How do you grip a surface that sets exposed aromatic rings among acidic side chains? The rings offer greasy patches to cover, while the carboxylates nearby need water or a polar partner. That is the problem posed by this site on a bacterial antitoxin of the HicB family, part of a type II toxin-antitoxin system, and our binder is a 121-residue nanobody. Every structure here is a model, and every effect on binding is computed from those models rather than measured.

The target: MKQPVQTSLKEGVNFIKLNRLPNKKLLSPLDAIVEPDDDGYIARTTDLPLYSFGDDIVEAVDSLKHEIESLYNDLMENDEFTEDWLRIKSFLKERITDFP

The starting nanobody: QVQLVESGGGLVQAGGSLRLSCAASGFTVSSYNMYWYRQAPGKEREWVAAINRYSGSTRYADSVKGRFTISRDNAKNTVYLQMNSLKPEDTAVYYCNVEILSPSSGFKDYWGQGTQVTVSA

Backbone model:
Amino acid sequence: MKQPVQTSLKEGVNFIKLNRLPNKKLLSPLDAIVEPDDDGYIARTTDLPLYSFGDDIVEAVDSLKHEIESLYNDLMENDEFTEDWLRIKSFLKERITDFP
Amino acid sequence: QVQLVESGGGLVQAGGSLRLSCAASGFTVSSYNMYWYRQAPGKEREWVAAINRYSGSTRYADSVKGRFTISRDNAKNTVYLQMNSLKPEDTAVYYCNVEILSPSSGFKDYWGQGTQVTVSA
Repeated sequence: MKQPVQTSLKEGVNFIKLNRLPNKKLLSPLDAIVEPDDDGYIARTTDLPLYSFGDDIVEAVDSLKHEIESLYNDLMENDEFTEDWLRIKSFLKERITDFP
Repeated sequence: QVQLVESGGGLVQAGGSLRLSCAASGFTVSSYNMYWYRQAPGKEREWVAAINRYSGSTRYADSVKGRFTISRDNAKNTVYLQMNSLKPEDTAVYYCNVEILSPSSGFKDYWGQGTQVTVSA
């Protein structure tokens, strides 16, 4: 259980679109939320069960992008997953591709 | 098997220091975000510190900022919590935590058994 995962729709919450990934091609934007948490920030996806954090918005978002790529890599290794995770795999396959 | 074993707790006077260790097995500490939590008697478990697996940046609860430092030693597969300028209100059982995704069985939180820290006035 992670205390920083709490969501708020009050002041300081920003809805953003992720348009690029650090090491993979993003075929369509991914939705994320960035919110302050104490003196830092939490960034999380809206369509995936992922979050990360950092001292500022840029760091939190960059770390979230790495989390997305890690999940992509894990799910593309095989198809031995539950139906819920296979749906997440399909979501990612439609939106992310490896660079040749 | 994922295991987390905390150590280094004890009795210390206010103003003193302790270094907690979390020895991990079954996974590589540098591959996951790692956390410290604590629980005082009669209170809910509260987050204390985190270290980000990608950036290595650290975050702290307001109550411990400037006094506590989380770090990791990848060669020893161990996470640390350096606690300085300890106060009686830091008295708690301290827990190391990791959340690991297993798509075949879902997200799982792993906790150590905890180490007691007692700070006397």

Residues are numbered straight along each chain, with no antibody numbering scheme. Swaps are always in the nanobody, and each candidate is compared with the parent sequence, the best design up to that point.

Q: In CDR2, R53 forms a salt bridge with target E67 and a hydrogen bond to target S70. Y54 lies against target H66 and E67, hydrogen-bonding to the H66 backbone. What does R53Y+Y54D do?

A: It gives a much poorer predicted binder, with no reliable docked structure. Removing a positive charge and adding a negative one beside target E67 plausibly turns attraction into repulsion.

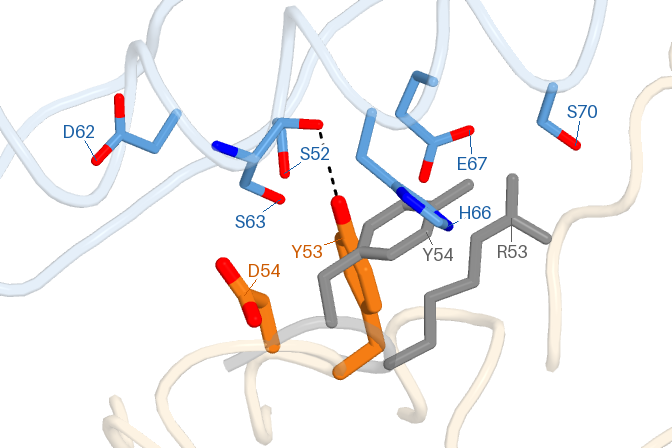
R53Y+Y54D near target H66, E67 and S70, with old side chains in gray, new ones in orange and target residues in blue. Only one of the repeated predictions is pictured each time, with dashes for its possible hydrogen bonds; the text counts only contacts that most of the models share.

Q: Y35 in CDR1 touches target K2 and F53 and hydrogen-bonds to target Y51, while S57 in CDR2 hydrogen-bonds to target E59. How does Y35L+S57Y fare?

A: This is a poorer predicted binder, and its placement is uncertain. Leucine cannot make the tyrosine's hydrogen bond, and a ring may be too bulky for the serine's spot. Either could be responsible.

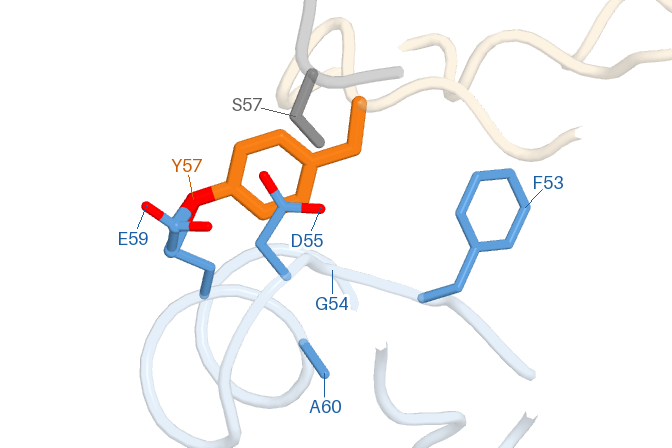
S57Y with target F53, D55 and E59.

Q: R53 pairs with target E67 and S70, and Y54 rests on target H66 and E67. What about R53K+Y54H, which keeps a positive charge and a ring?

A: The candidate is a poorer predicted binder, without a dependable pose. Lysine lacks arginine's broad hydrogen-bonding head, and histidine offers less surface than tyrosine, so family resemblance may not be enough.

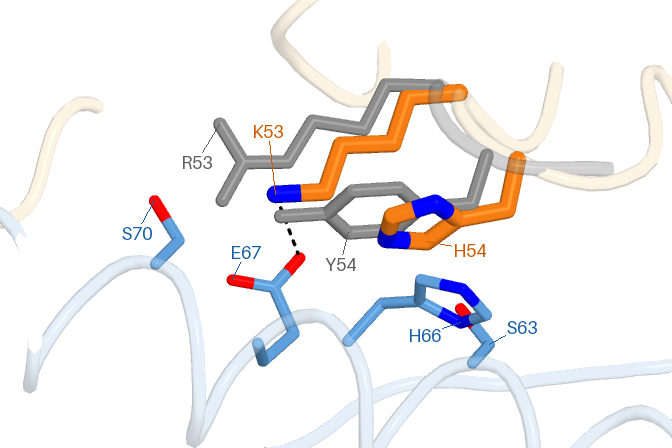
R53K+Y54H beside target H66, E67 and S70.

Q: N33 in CDR1 and N52 in CDR2 both touch target F53. N52 also hydrogen-bonds to that residue's backbone and to target S52 and S63. What follows from N33D+N52Y?

A: A much poorer predicted binder, which the model cannot place with confidence. Tyrosine probably cannot fit where the small amide meets the target strand, and aspartate brings negative charge to an acidic surface.

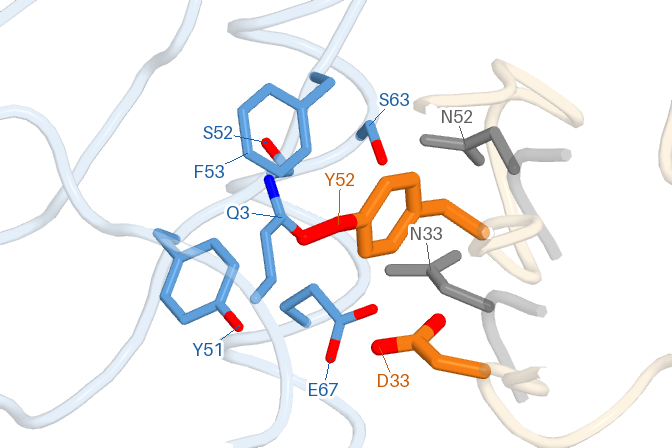
N33D+N52Y among target S52, F53, S63 and E67.

Q: Y35 contacts target K2, Y51 and F53, and R53 reaches target E67 and S70. Where does Y35W+R53L land?

A: It is a poorer predicted binder, with no settled pose. Tryptophan lacks the hydroxyl and leucine cannot form a salt bridge, so the loss may reflect missing polar contacts at either position.

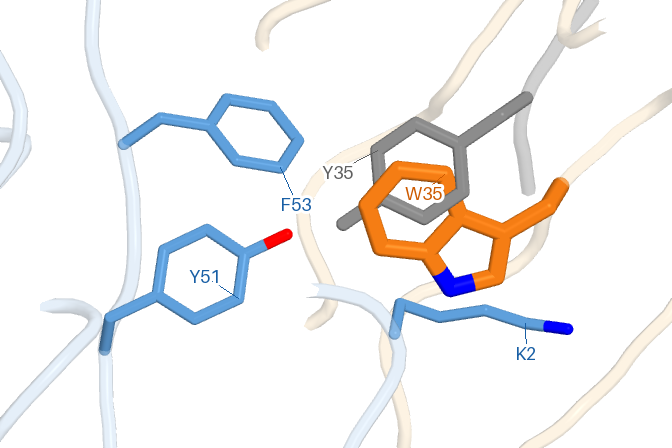
Y35W near target K2, Y51 and F53.

Q: Y54 covers target H66 and E67 and bonds to the H66 backbone. P103 in CDR3 sits against target L75, F81 and W85. What happens with Y54F+P103V?

A: The result is a better predicted binder and becomes the parent sequence. F54 still covers target H66 and E67 without the hydrogen bond, suggesting that the ring matters more than the hydroxyl. V103 only grazes target E80 and F81. These contacts do not explain the gain, and neither swap can claim it alone.

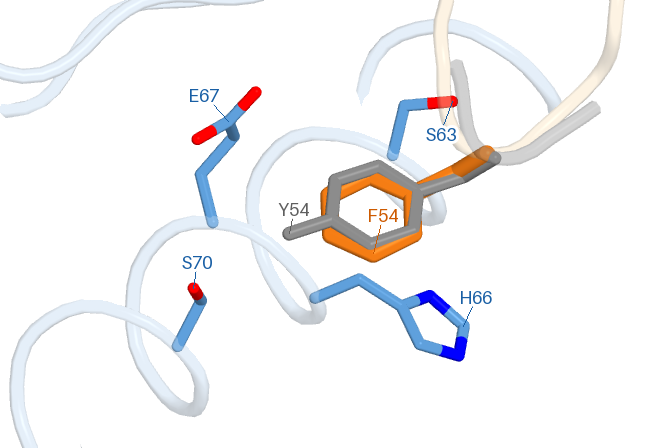
Y54F beside target S63, H66, E67 and S70.

Q: In this parent, N52 touches target F53 and hydrogen-bonds to its backbone and to target S52. What does N52I do by itself?

A: It makes a much poorer predicted binder, lacking a trustworthy pose. Isoleucine is similar in size but has no polar group, so it probably leaves the strand's hydrogen-bonding groups without a partner.

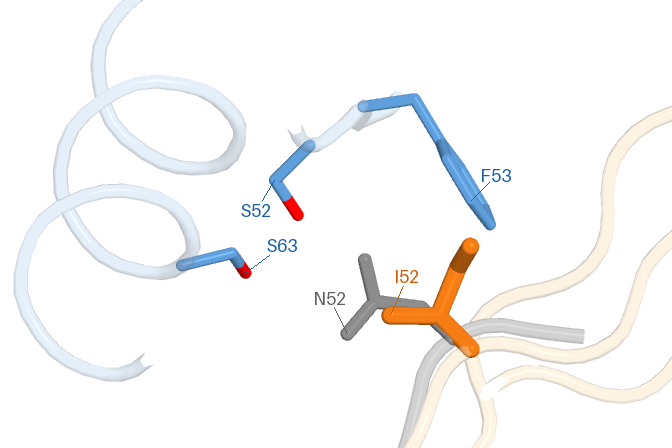
N52I laid onto the parent's pose, with target S52, F53 and S63.

Q: Next door in CDR2, I51 only brushes target F53. What comes of trimming it with I51V?

A: This candidate is a better predicted binder and takes over as the parent sequence. V51 is just as peripheral, but the nanobody's R59 now also lies against target G54. The smaller side chain may let the loop settle differently, an indirect effect at most.

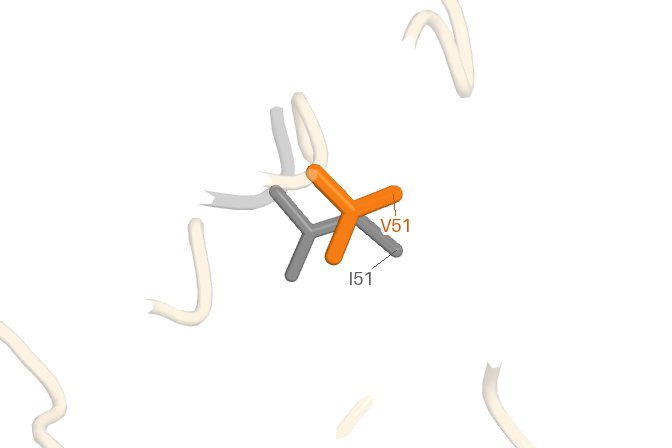
I51V, with no target residue close enough to be drawn.

Q: S57 hydrogen-bonds to target E59, and S102 in CDR3 makes glancing contact with target W85. How does S57R+S102I compare?

A: It is a much poorer predicted binder, and no convincing complex emerges. Arginine near an acid and isoleucine near a tryptophan both sound reasonable, but one or both positions may lack room for a larger residue.

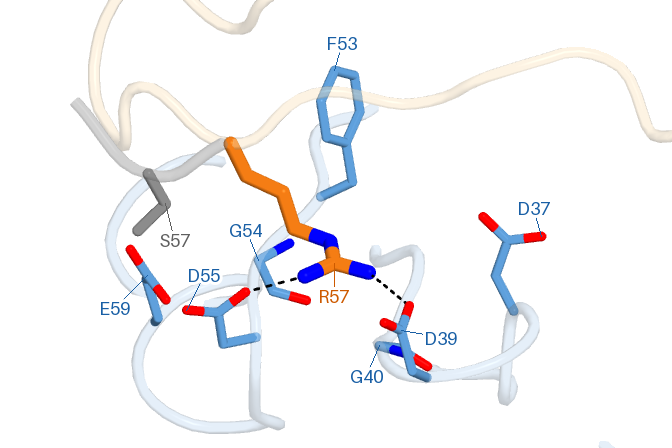
S57R near target D37, D39, D55 and E59.

Q: F54 lies on target H66 and E67, and T58 in CDR2 just reaches target D55. What is the effect of F54S+T58R?

A: We get a much poorer predicted binder with an unresolved pose. Serine gives up the ring that covers the target helix, a likely cost, though the added arginine may contribute.

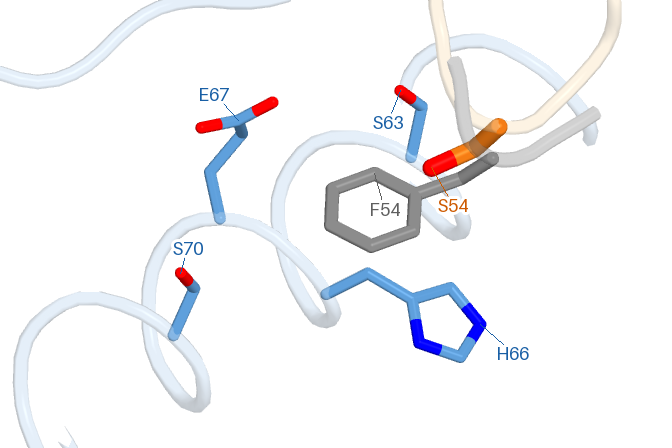
F54S with target S63, H66, E67 and S70.

Q: In CDR2, A50 touches target F53. R59 forms salt bridges with target D37 and D39, bonds to the D37 backbone, and lies along target G40, F53 and G54. What about A50P+R59Y?

A: The pair yields a poorer predicted binder. P50 still touches target F53, and Y59 hydrogen-bonds to target D37 while resting on D37, D39, G40 and F53. Framework residue K65 also gains packing against target D39. That seems not to repay the lost salt bridges, although proline could also strain the nanobody's backbone.

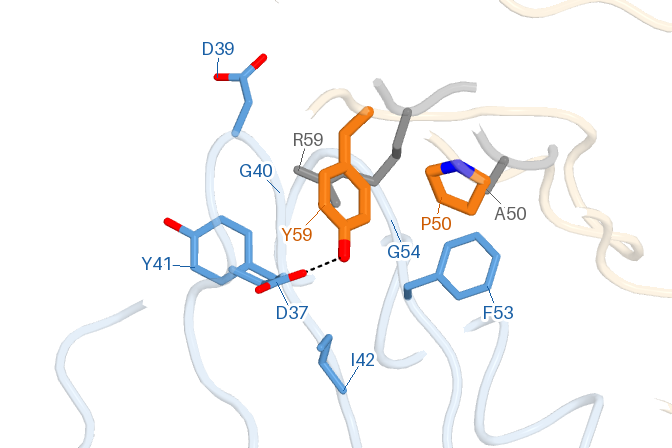
A50P+R59Y near target D37, D39, G40 and F53.

Q: With R59 bridging target D37 and D39, how does R59E alone turn out?

A: It is a much poorer predicted binder, with no credible pose. The swap aims a carboxylate at a cluster of aspartates, so repulsion is the natural reading.

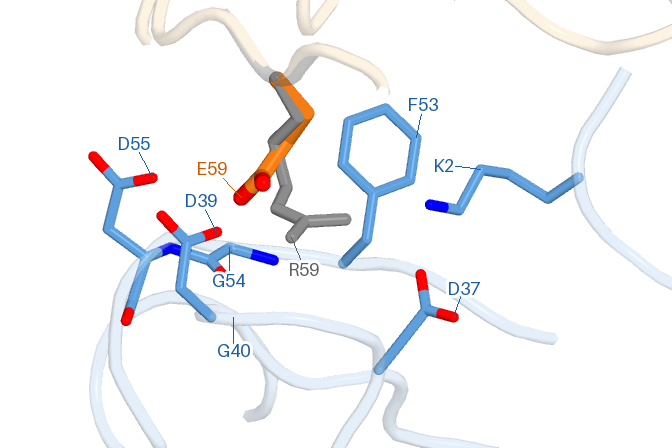
R59E laid onto the parent's pose, near target D37, D39 and D55.

Q: N33 touches target F53, and V103 now rests on target F81. What does N33H+V103I bring?

A: A poorer predicted binder, despite added contacts. H33 stays on target F53 and hydrogen-bonds to target E67, I103 reaches target L75 as well as F81, and F54 picks up target S63. The contacts leave the decline unexplained.

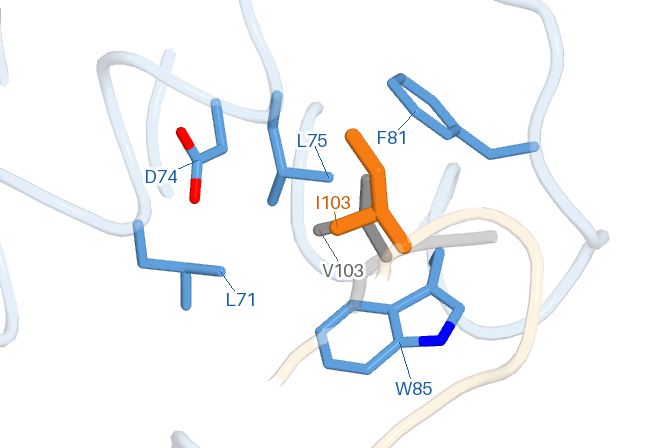
V103I among target L71, L75, F81 and W85.

Q: N33 sits against target F53, and F54 against target H66 and E67. How does N33V+F54Y do?

A: This one is a much poorer predicted binder, and its docking is uncertain. The starting design accommodates tyrosine at 54, so suspicion falls on the branched, nonpolar valine, though it is not tested alone.

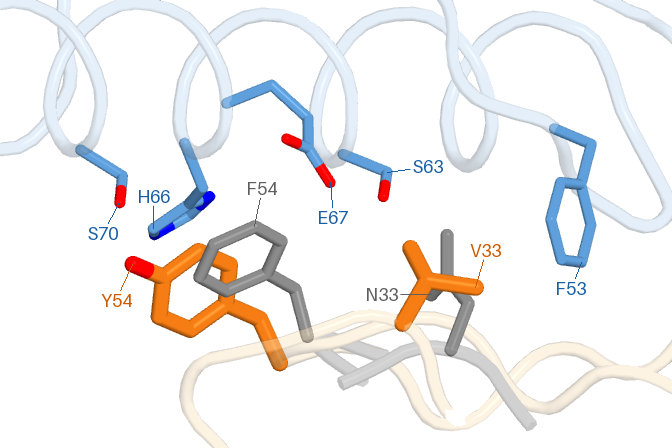
N33V+F54Y near target F53, H66 and E67.

Q: Take the same positions, N33 on target F53 and F54 on target H66 and E67. What happens with N33L+F54W?

A: The candidate is a much poorer predicted binder. L33 touches target M1 and F53, and W54 meets target S63 and H66 but leaves E67. S57 gains contact with target F53, and V103 with target E80. Meanwhile Y35 comes off target F53, N52 loses its bond to target S52, and R59 loses its bond to the target D37 backbone. The bulkier pair appears to shift the nanobody out of register.

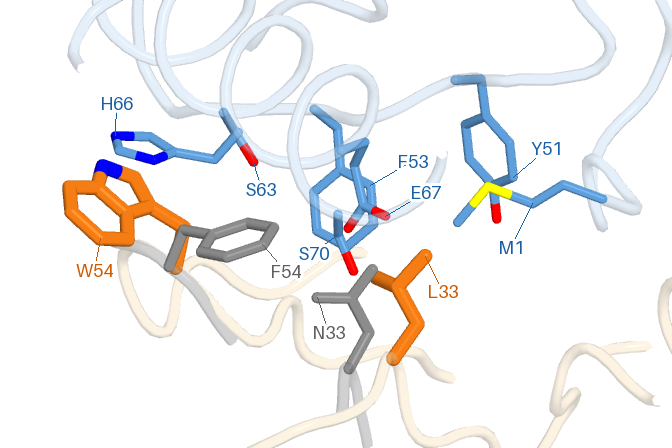
N33L+F54W with target M1, F53, S63 and H66.

Q: N52 hydrogen-bonds to target S52 and the target F53 backbone, and V103 touches target F81. What is the verdict on N52G+V103D?

A: A much poorer predicted binder, for which no pose is reliable. Glycine removes the amide, as isoleucine did, and aspartate puts a charge against a greasy patch. Both are plausible costs.

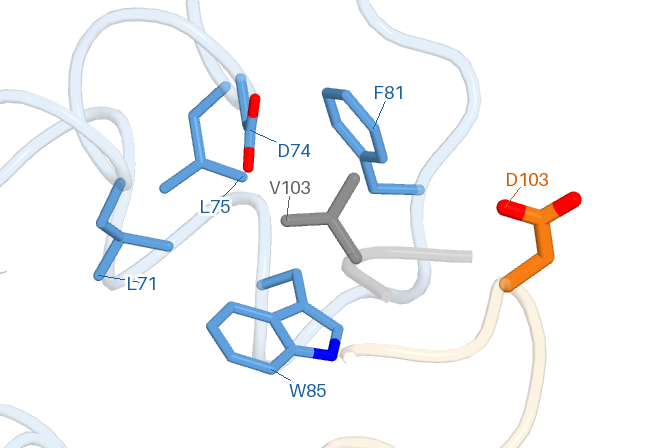
V103D laid onto the parent's pose, near target L75, F81 and W85.

Q: Y35 meets target K2 and F53 and bonds to target Y51, while R53 engages target E67 and S70. Where does Y35I+R53H leave us?

A: With a much poorer predicted binder that cannot be placed confidently. Isoleucine has neither ring nor hydroxyl, and histidine is short and mostly uncharged, so both sets of polar contacts are probably compromised.

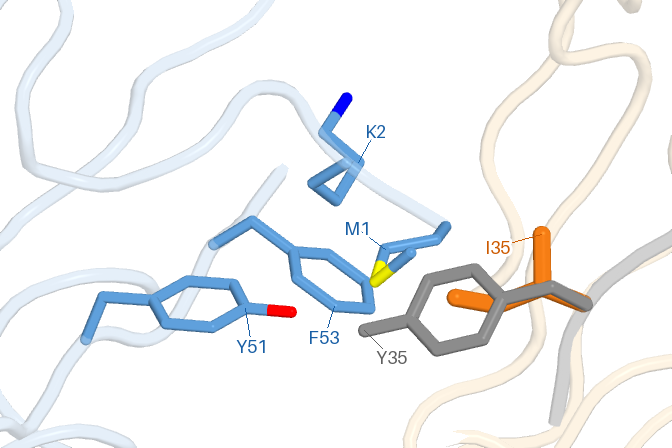
Y35I laid onto the parent's pose, with target K2, Y51 and F53.

Q: In CDR3, K108 has no lasting target contact. D109, which pairs with target K2 in the starting design, only skims target M1 in this parent. What does K108R+D109P do?

A: It produces a better predicted binder, which becomes the parent sequence. Neither new residue holds on to the target, and R59 even loses its salt bridge to target D37, so direct contacts do not account for the gain. Proline may stiffen the loop, or shedding a negative charge may suit this acidic target.

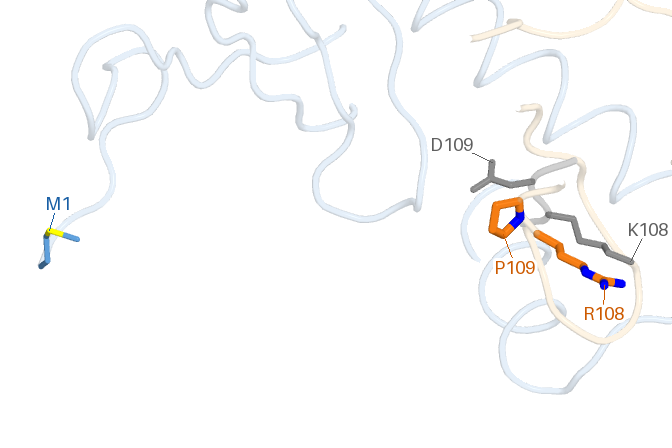
K108R+D109P with target M1.

Q: F54 covers target H66 and E67, and G106 in CDR3 lightly touches target W85. How does F54L+G106K fare?

A: It is a much poorer predicted binder, with no well-defined pose. Leucine may be a weak substitute for a flat ring, or the loop may need glycine's small size and flexibility.

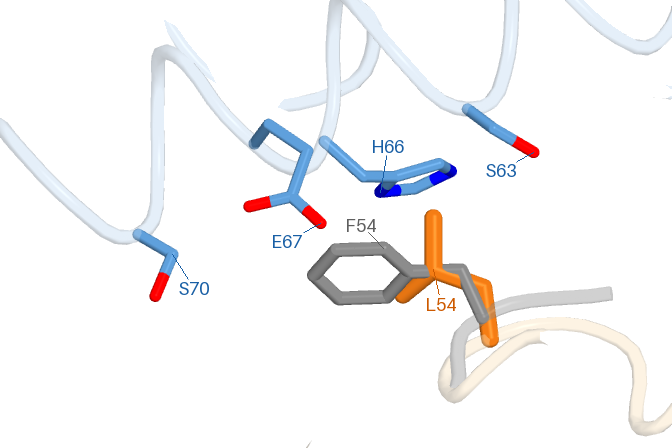
F54L laid onto the parent's pose, beside target H66 and E67.

The best design overall carries I51V+Y54F+P103V+K108R+D109P. It is a much better predicted binder than the start, and its interface is modelled with confidence.

Its sequence: QVQLVESGGGLVQAGGSLRLSCAASGFTVSSYNMYWYRQAPGKEREWVAAVNRFSGSTRYADSVKGRFTISRDNAKNTVYLQMNSLKPEDTAVYYCNVEILSVSSGFRPYWGQGTQVTVSA

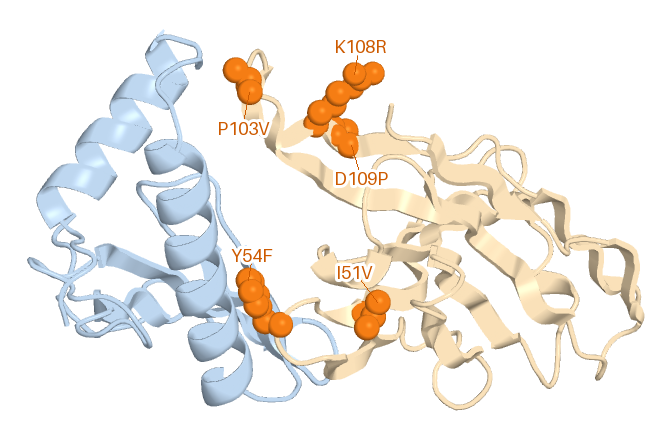
The final complex, with the target in pale blue, the nanobody in pale orange and side chains that differ from the start as orange spheres.

So what does this target want? The predictions favor a close fit around target F53, supplied by the nanobody's N33, Y35, A50, N52 and R59. Y35 adds a hydrogen bond to target Y51, and position 52 favors a small amide that can bond to the target strand.

For the acids, they favor positive charges and compact hydrogen-bond donors: R59 facing target D39 and D55 and the D37 backbone, K65 at target D39, R53 at target E67, and S55 and S57 at target E59. On the nonpolar side, they favor phenylalanine at 54 over target H66 and E67, and hydrophobic CDR3 residues, with L101 and F107 on target W85 and V103 on target F81. Small changes at the margins, such as valine at 51, can also help.

The clearest things to avoid, each tested alone, are an acid at 59 and a branched hydrophobe at 52. Replacing N33, Y35, R53 or S57, or giving up the ring at 54, also goes with poorer predicted binding, though only ever alongside another swap. Extra contacts are no guarantee of a gain, and the predictions favor keeping the polar pairings around target F53 in register.